A phenylalanine, set beside a proline between two closely spaced cysteines, is the most distinctive residue of the site considered here on a bacterial glutaredoxin. It lies near the start of a helix, with loops bearing methionine and threonine side chains close by. The binder is an antibody Fv. All structures and effects on binding described here are computed rather than measured, and may be mistaken.

The target sequence is: MSDTLELYYMPTCPFCRRVLNYMEVHNIDIPRHDITSEPTARTTLEEQGGKMQVPCLFINGKPLFESDDIITFLETAFHVNDEGDQSIQDVVQTEAGD

The starting design is: VH: QVQLQESGPGLVKPSETLSLTCTVSGFSVSSNFQHWVRQAPGKGLEWLGVIYGDEFTDYNTPFTSRLTISVDTSKNQFSLKLSSVTAADTAVYYCAREDDFSLAHWGQGTLVTVSS VL: EIVLTQSPDFQSVTPKEKVTITCRASQSVSFLLHWYQQKPDQSPKLLIKHASTLESGIPSRFSGSGSGTDFTLTINSLEAEDAATYYCQQSQDPPFTFGQGTKLEIK

Numbering runs sequentially along each chain and follows no antibody scheme. The prefixes H: and L: mark the binder's heavy and light chains, and target residues have no prefix. Each round mutates the running best, initially the starting design, and is judged against it.

Round 1 combines H:Y52R in CDR-H2 with L:D93M in CDR-L3. The tyrosine rests against F15 and hydrogen-bonds to E66, while the aspartate touches T12. The modelled interaction gets weaker, and the starting design stays. The variant cannot be placed reliably on the target, so its contacts offer no explanation and neither mutation can be singled out.

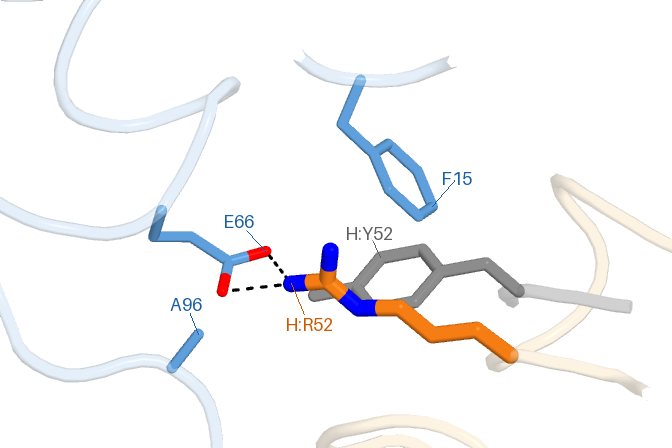
H:Y52R near F15, E66 and A96, with the old side chain in gray, the new one in orange and target residues in blue, as in all close-ups. In every panel, a dashed line is a polar contact in that particular model; the text goes by what most predictions agree on, which may be fewer bonds.

Round 2 makes H:F33Y in CDR-H1, where the phenylalanine meets F15, and L:Q92L in CDR-L3, where the glutamine's backbone hydrogen-bonds to T12. The modelled interface improves, and both mutations are carried forward. H:Y33 still meets F15, and L:L92 keeps the backbone bond while adding contact with T36. Leucine may suit the methyl group of that threonine, although the gain belongs to the pair.

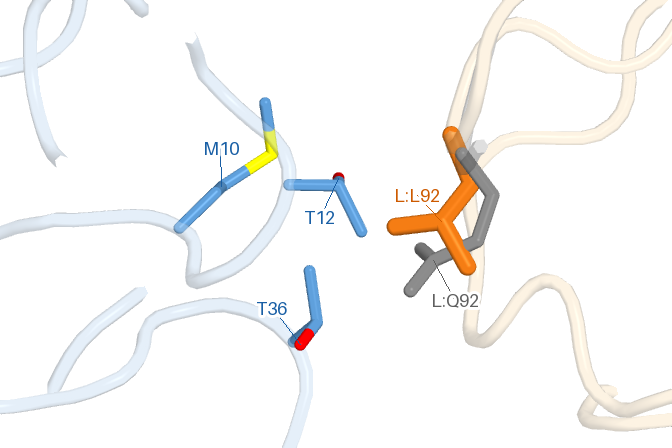
L:Q92L with M10, T12 and T36.

Round 3 brings together H:N32G, H:F56Y, H:F101L and L:P94F. H:F56 in CDR-H2 lies against P14 and F15, and H:F101 in CDR-H3 reaches M10, I35, M52 and V54, whereas H:N32 and L:P94 have no steady partner. The modelled interaction gets much stronger, making this variant the running best. H:Y56 retains P14 and F15, H:L101 touches only M52, and neither H:G32 nor L:F94 makes a steady contact in this model. The contacts do not explain so large a gain, and no single mutation can take the credit.

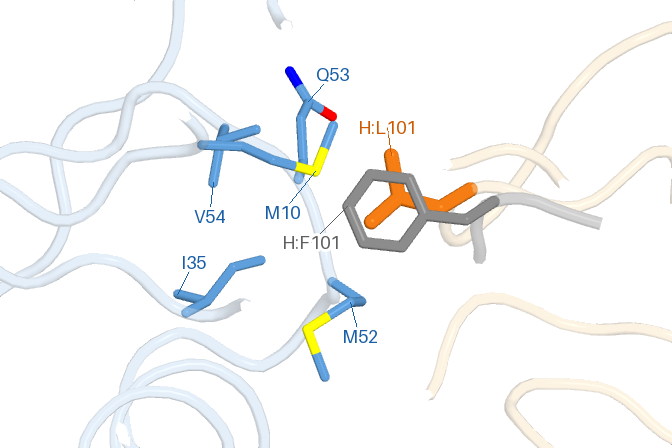
H:F101L among M10, I35, M52, Q53 and V54.

In round 4, L:D93S replaces the aspartate that touches T12. The modelled interface is essentially unchanged, and the mutation is not kept. Serine also touches T12, and the neighbouring L:F94 settles against P14. The negative charge at this position therefore seems dispensable.

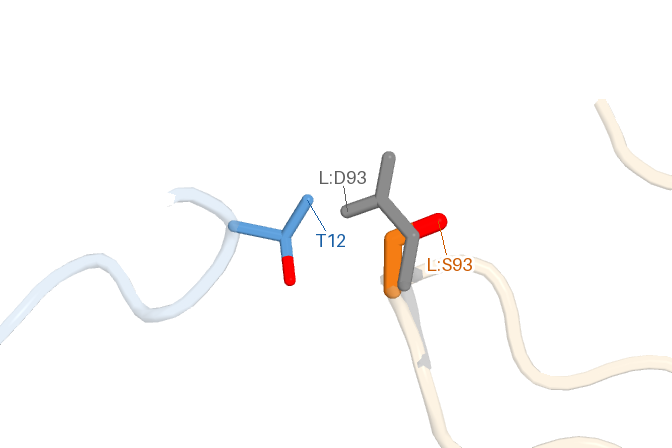
L:D93S beside T12.

Round 5 repeats L:D93S at the T12 contact and adds H:Y56F, removing the hydroxyl from the ring that covers P14 and F15. The modelled interaction holds about level, so the running best stands. Both new residues keep the partners of the old ones, which suggests that the hydroxyl of H:Y56 contributes little.

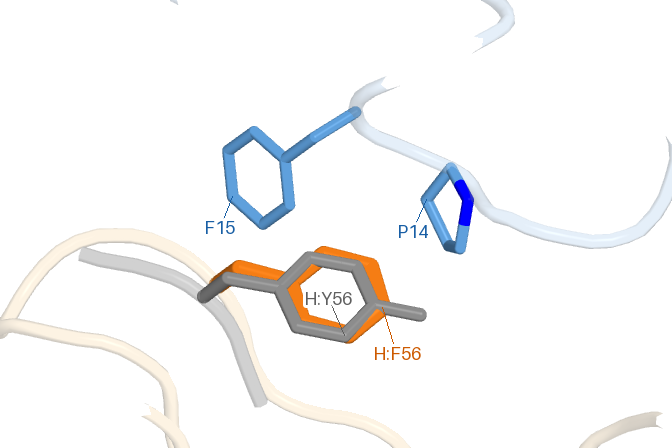
H:Y56F with P14 and F15.

Round 6 tests L:L92K, at the leucine that touches T36 and bonds through its backbone to T12. The modelled interface deteriorates, and leucine stays. Lysine preserves both contacts and L:F94 meets P14, so no lost contact accounts for the result. A plausible cost is that of holding a charged side chain partly away from water.

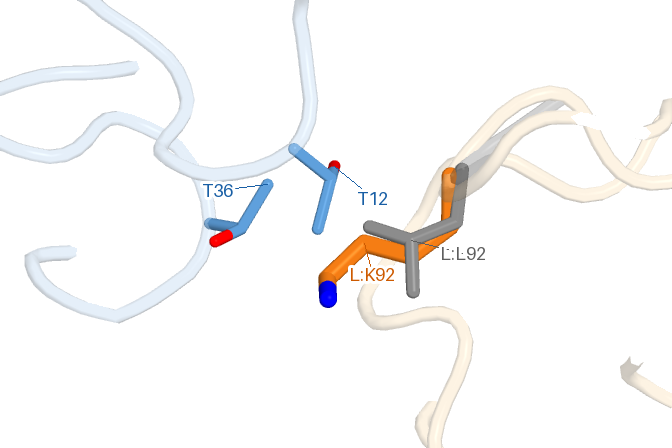
L:L92K with T12 and T36.

With H:Y52L, round 7 exchanges the tyrosine that contacts F15 and E66 for an aliphatic residue. The result is a weaker modelled interaction, and the mutation is dropped. Leucine still touches F15 but cannot hydrogen-bond to E66, and H:Y56 loses F15, although L:F94 gains P14. The tyrosine probably serves both as a donor to the carboxylate and as a support for the aromatic cluster around F15.

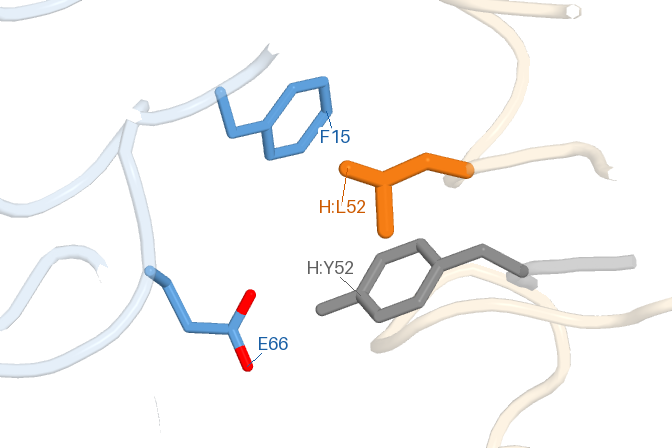
H:Y52L with F15 and E66.

Round 8 makes H:G32N, restoring the starting residue at a CDR-H1 position where glycine has no steady target contact. The modelled interaction gets stronger, and the asparagine joins the running best. It only grazes Q53, but H:D100 in CDR-H3 now lies against M52. The benefit may be indirect, with asparagine steadying the loops better than flexible glycine. A favorable group of mutations, such as that of round 3, can thus contain an unfavorable member.

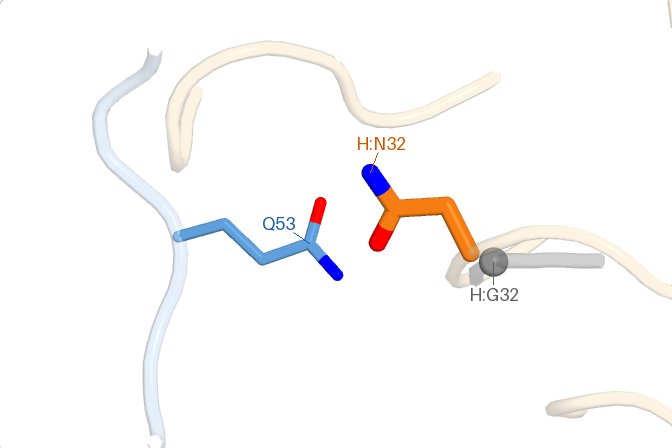
H:G32N near Q53, with the earlier binder laid onto the variant's pose.

Round 9 pairs H:Y52V, at the tyrosine engaging F15 and E66, with H:L101I, at the leucine touching M52. The modelled interface deteriorates sharply, and neither is kept. Valine retains F15 without the bond to E66, while isoleucine touches M52 and Q53 and forms a backbone-to-backbone hydrogen bond with M52. Nearby, H:Y56 loses P14 and gains R18, and H:E55 moves away from F15 and D68. Given round 7, a disturbed CDR-H2 is the likelier cause, though the isoleucine may contribute.

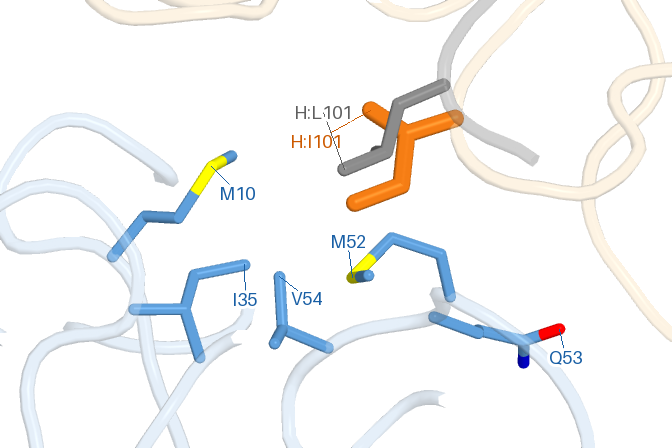
H:L101I among M10, I35, M52, Q53 and V54.

Round 10 alters CDR-H2 through H:Y52F, H:D54R, H:Y56T and H:Y59K. Of the old residues, only H:Y52, on F15 and E66, and H:Y56, on P14 and F15, engage the target steadily. The modelled interaction becomes far weaker, and the set is discarded. In a shifted pose, H:F52 keeps F15 but lacks the E66 bond, and the other new residues find no lasting partner. H:L101 gains a backbone bond with M52, but H:E55 and H:D100 no longer rest on F15 and M52, respectively. Reduced cover of P14 and F15 may be responsible, as may the added positive charge.

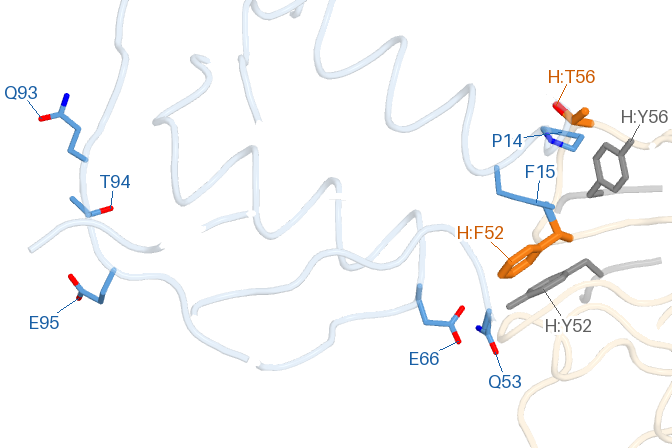
H:Y52F and H:Y56T with P14, F15, Q53, E66, Q93, T94 and E95.

Round 11 comprises H:Y33F, H:Q34S, H:Y56F and H:L101F. Beforehand, H:Y33 touches F15, H:Y56 touches P14 and F15, H:L101 touches M52, and H:Q34 has no steady contact. The modelled interface deteriorates, leaving the running best in place. H:F33 and H:F56 keep the same partners, H:S34 has none, and H:F101 spreads over I35, M52, Q53 and V54. Wider contact evidently does not ensure a better prediction. Round 5 makes H:Y56F an unlikely cause, but the other mutations cannot be separated.

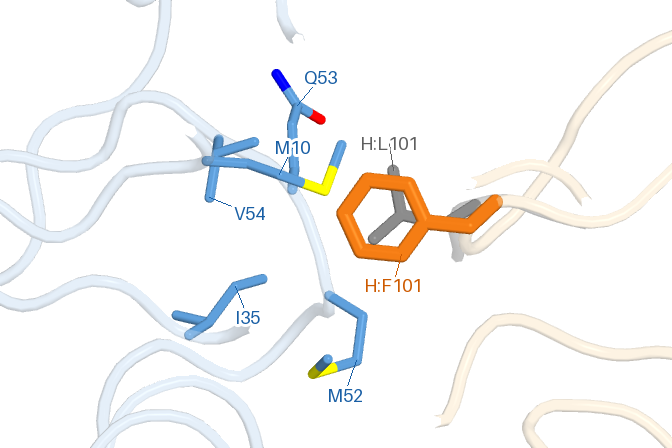
H:L101F among M10, I35, M52, Q53 and V54.

In round 12, L:F94V replaces a CDR-L3 ring that rests on P14 in the current running best. The modelled interaction gets much weaker, so phenylalanine is retained. Valine makes no steady contact, H:E55 loses F15, and L:H50 loses its backbone hydrogen bond to R42. Aromatic rings stack well on proline, and valine is probably too short to supply this support, with effects that spread across the interface.

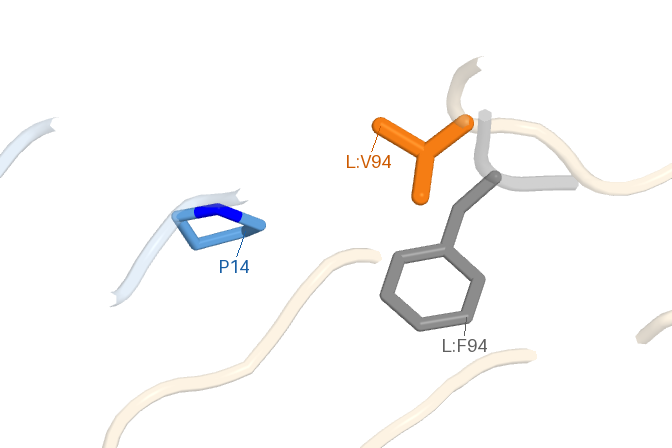
L:F94V beside P14.

Round 13 joins H:Y56M, at the ring over P14 and F15, to H:D100E, at the aspartate that touches M52 and hydrogen-bonds to its backbone. The modelled interaction is about as strong as before, and the running best is unchanged. The pose shifts, however: H:M56 has no steady contact, H:Y52 gains P14 but loses its E66 bond, and H:E55 leaves F15 and D68. H:E100 keeps the hold on M52, reaches K51 and bonds through its own backbone to Q53. These gains may offset the losses in CDR-H2.

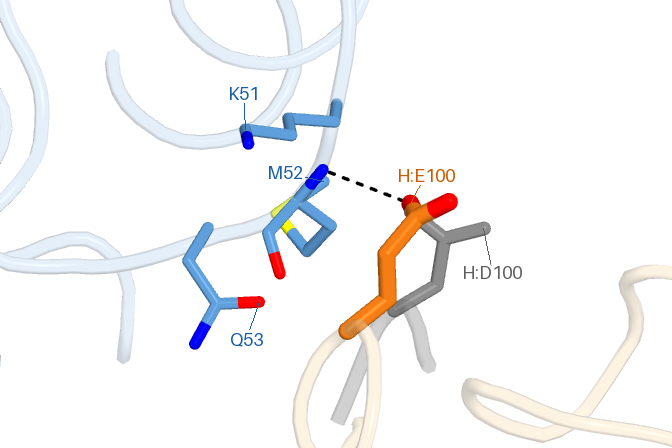
H:D100E with K51, M52 and Q53.

Round 14 introduces H:E55Q, H:T57L, L:L92V and L:F94L. H:E55 touches F15 near the like-charged D68, H:T57 brushes A96, L:L92 engages T12 and T36, and L:F94 covers P14. The modelled interface deteriorates greatly, and none is carried forward. H:Q55 keeps F15 without the charge conflict, but H:L57 and L:L94 lack steady contacts, L:V92 keeps only the T12 bond, and H:D100 no longer rests on M52. The loss at P14 echoes round 12 and may outweigh any electrostatic relief.

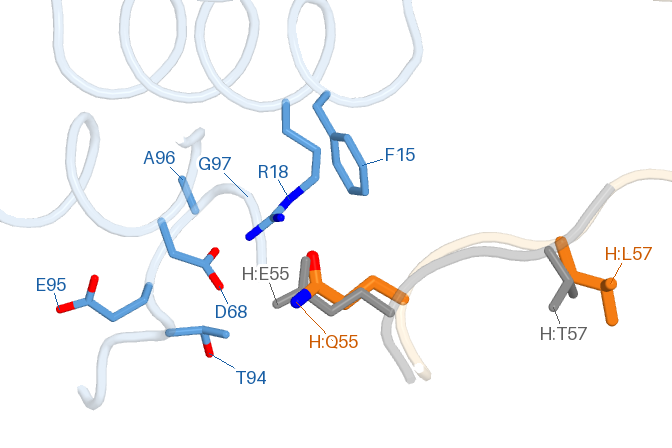
H:E55Q and H:T57L with F15, R18, D68 and the stretch from T94 to G97.

Round 15 couples H:D54P, at a residue with no steady partner, to H:Y56F, at the contact with P14 and F15. The modelled interaction weakens, and the pair is set aside. H:F56 keeps both partners and the proline gains none, while the packing of H:E55 on F15 and of H:D100 on M52 disappears. Since H:Y56F is tolerated in round 5, suspicion falls on the proline, which may distort the CDR-H2 turn.

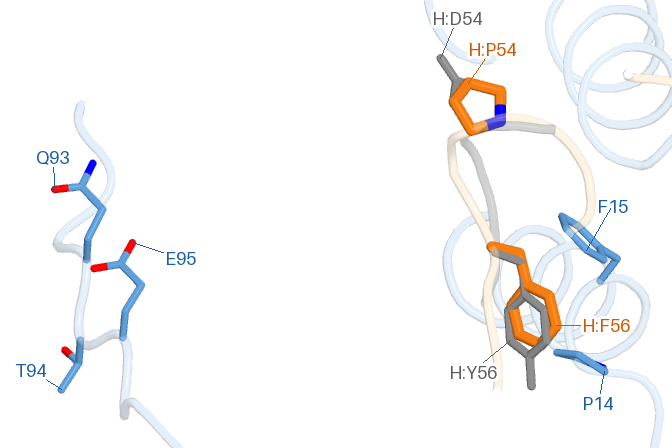
H:Y56F and H:D54P with P14, F15, Q93, T94 and E95.

Round 16 turns to CDR-L2 with L:H50D. The histidine lies against M52, and its backbone hydrogen-bonds to R42. A far weaker modelled interaction follows, and histidine stays. No dependable pose emerges, so any explanation is tentative, but a small carboxylate is probably a poor substitute for a ring against methionine, even with an arginine nearby.

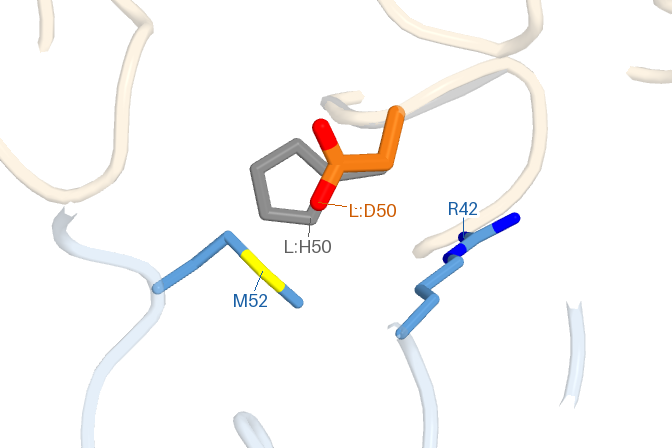
L:H50D with R42 and M52, the variant laid onto the earlier design's pose.

In round 17, H:Y33W enlarges the CDR-H1 ring that meets F15. The modelled interface neither improves nor deteriorates appreciably, and tyrosine remains. Tryptophan also meets F15, suggesting that the position has room for a larger aromatic group but gains little from it.

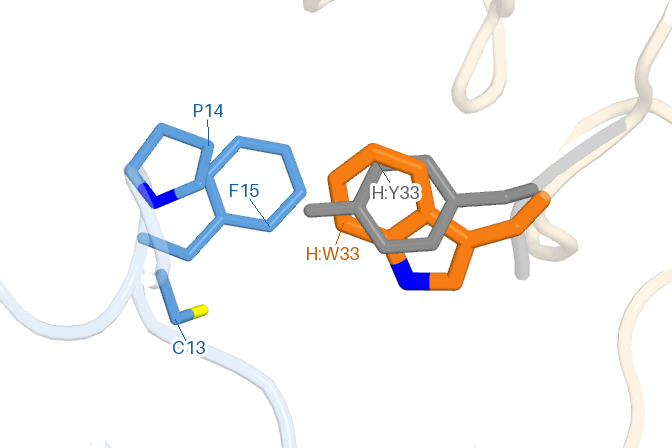
H:Y33W with C13, P14 and F15.

Round 18 combines H:Y59N, at a tyrosine without steady target contact, and H:D100L, at the aspartate that touches M52 and bonds to its backbone. The modelled interaction gets much weaker, and both are rejected. The variant's position on the target is too uncertain for contacts to be read. Leucine's side chain cannot accept the hydrogen bond that aspartate and glutamate both make, a plausible cause, although H:Y59 may also have a structural role.

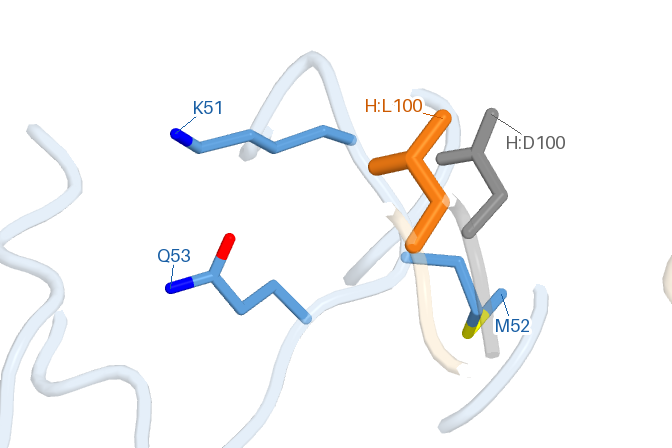
H:D100L with K51, M52 and Q53.

The best design overall is that of round 8. It differs from the start by H:F33Y, H:F56Y, H:F101L, L:Q92L and L:P94F, and its modelled interaction is much stronger, with a confidently predicted interface.

Its sequence is: VH: QVQLQESGPGLVKPSETLSLTCTVSGFSVSSNYQHWVRQAPGKGLEWLGVIYGDEYTDYNTPFTSRLTISVDTSKNQFSLKLSSVTAADTAVYYCAREDDLSLAHWGQGTLVTVSS VL: EIVLTQSPDFQSVTPKEKVTITCRASQSVSFLLHWYQQKPDQSPKLLIKHASTLESGIPSRFSGSGSGTDFTLTINSLEAEDAATYYCQQSLDFPFTFGQGTKLEIK

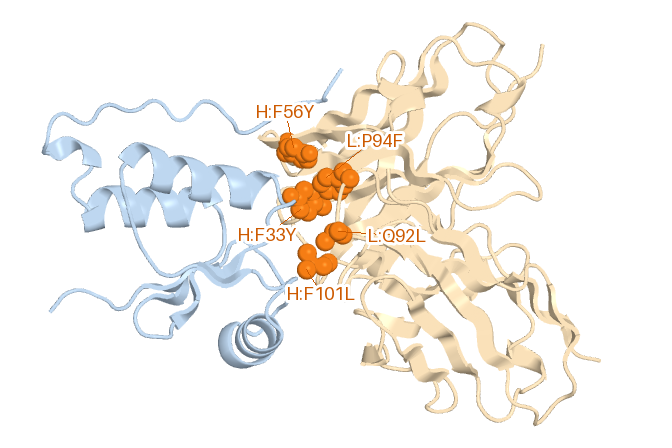
The whole final complex, with the target in pale blue, the binder in pale orange and the side chains that differ from the start as orange spheres.

Against this target, the predictions favor an aromatic enclosure of P14 and F15. Single mutations give the clearest support to tyrosine at H:52, which touches F15 and hydrogen-bonds to E66, and to phenylalanine at L:94, over P14. Tyrosine or tryptophan serves at H:33, and tyrosine or phenylalanine at H:56, where methionine is also tolerated in company with H:D100E. Around M52, the favored arrangement has histidine at L:50, an acidic hydrogen-bond acceptor at H:100 and leucine at H:101, although the evidence for the last two comes from combined mutations. Leucine is preferred to lysine at L:92, beside T36, and asparagine to glycine at H:32, while L:93 accepts aspartate or serine. L:S30, L:F31 and L:L32 complete the contact with M10, I35, T36, R42 and M52, but are never varied.

The predictions disfavor aliphatic replacements for the rings at H:52 and L:94, a positive charge at L:92 and a negative one at L:50. Less certainly, they also argue against proline at H:54 and a nonpolar side chain at H:100.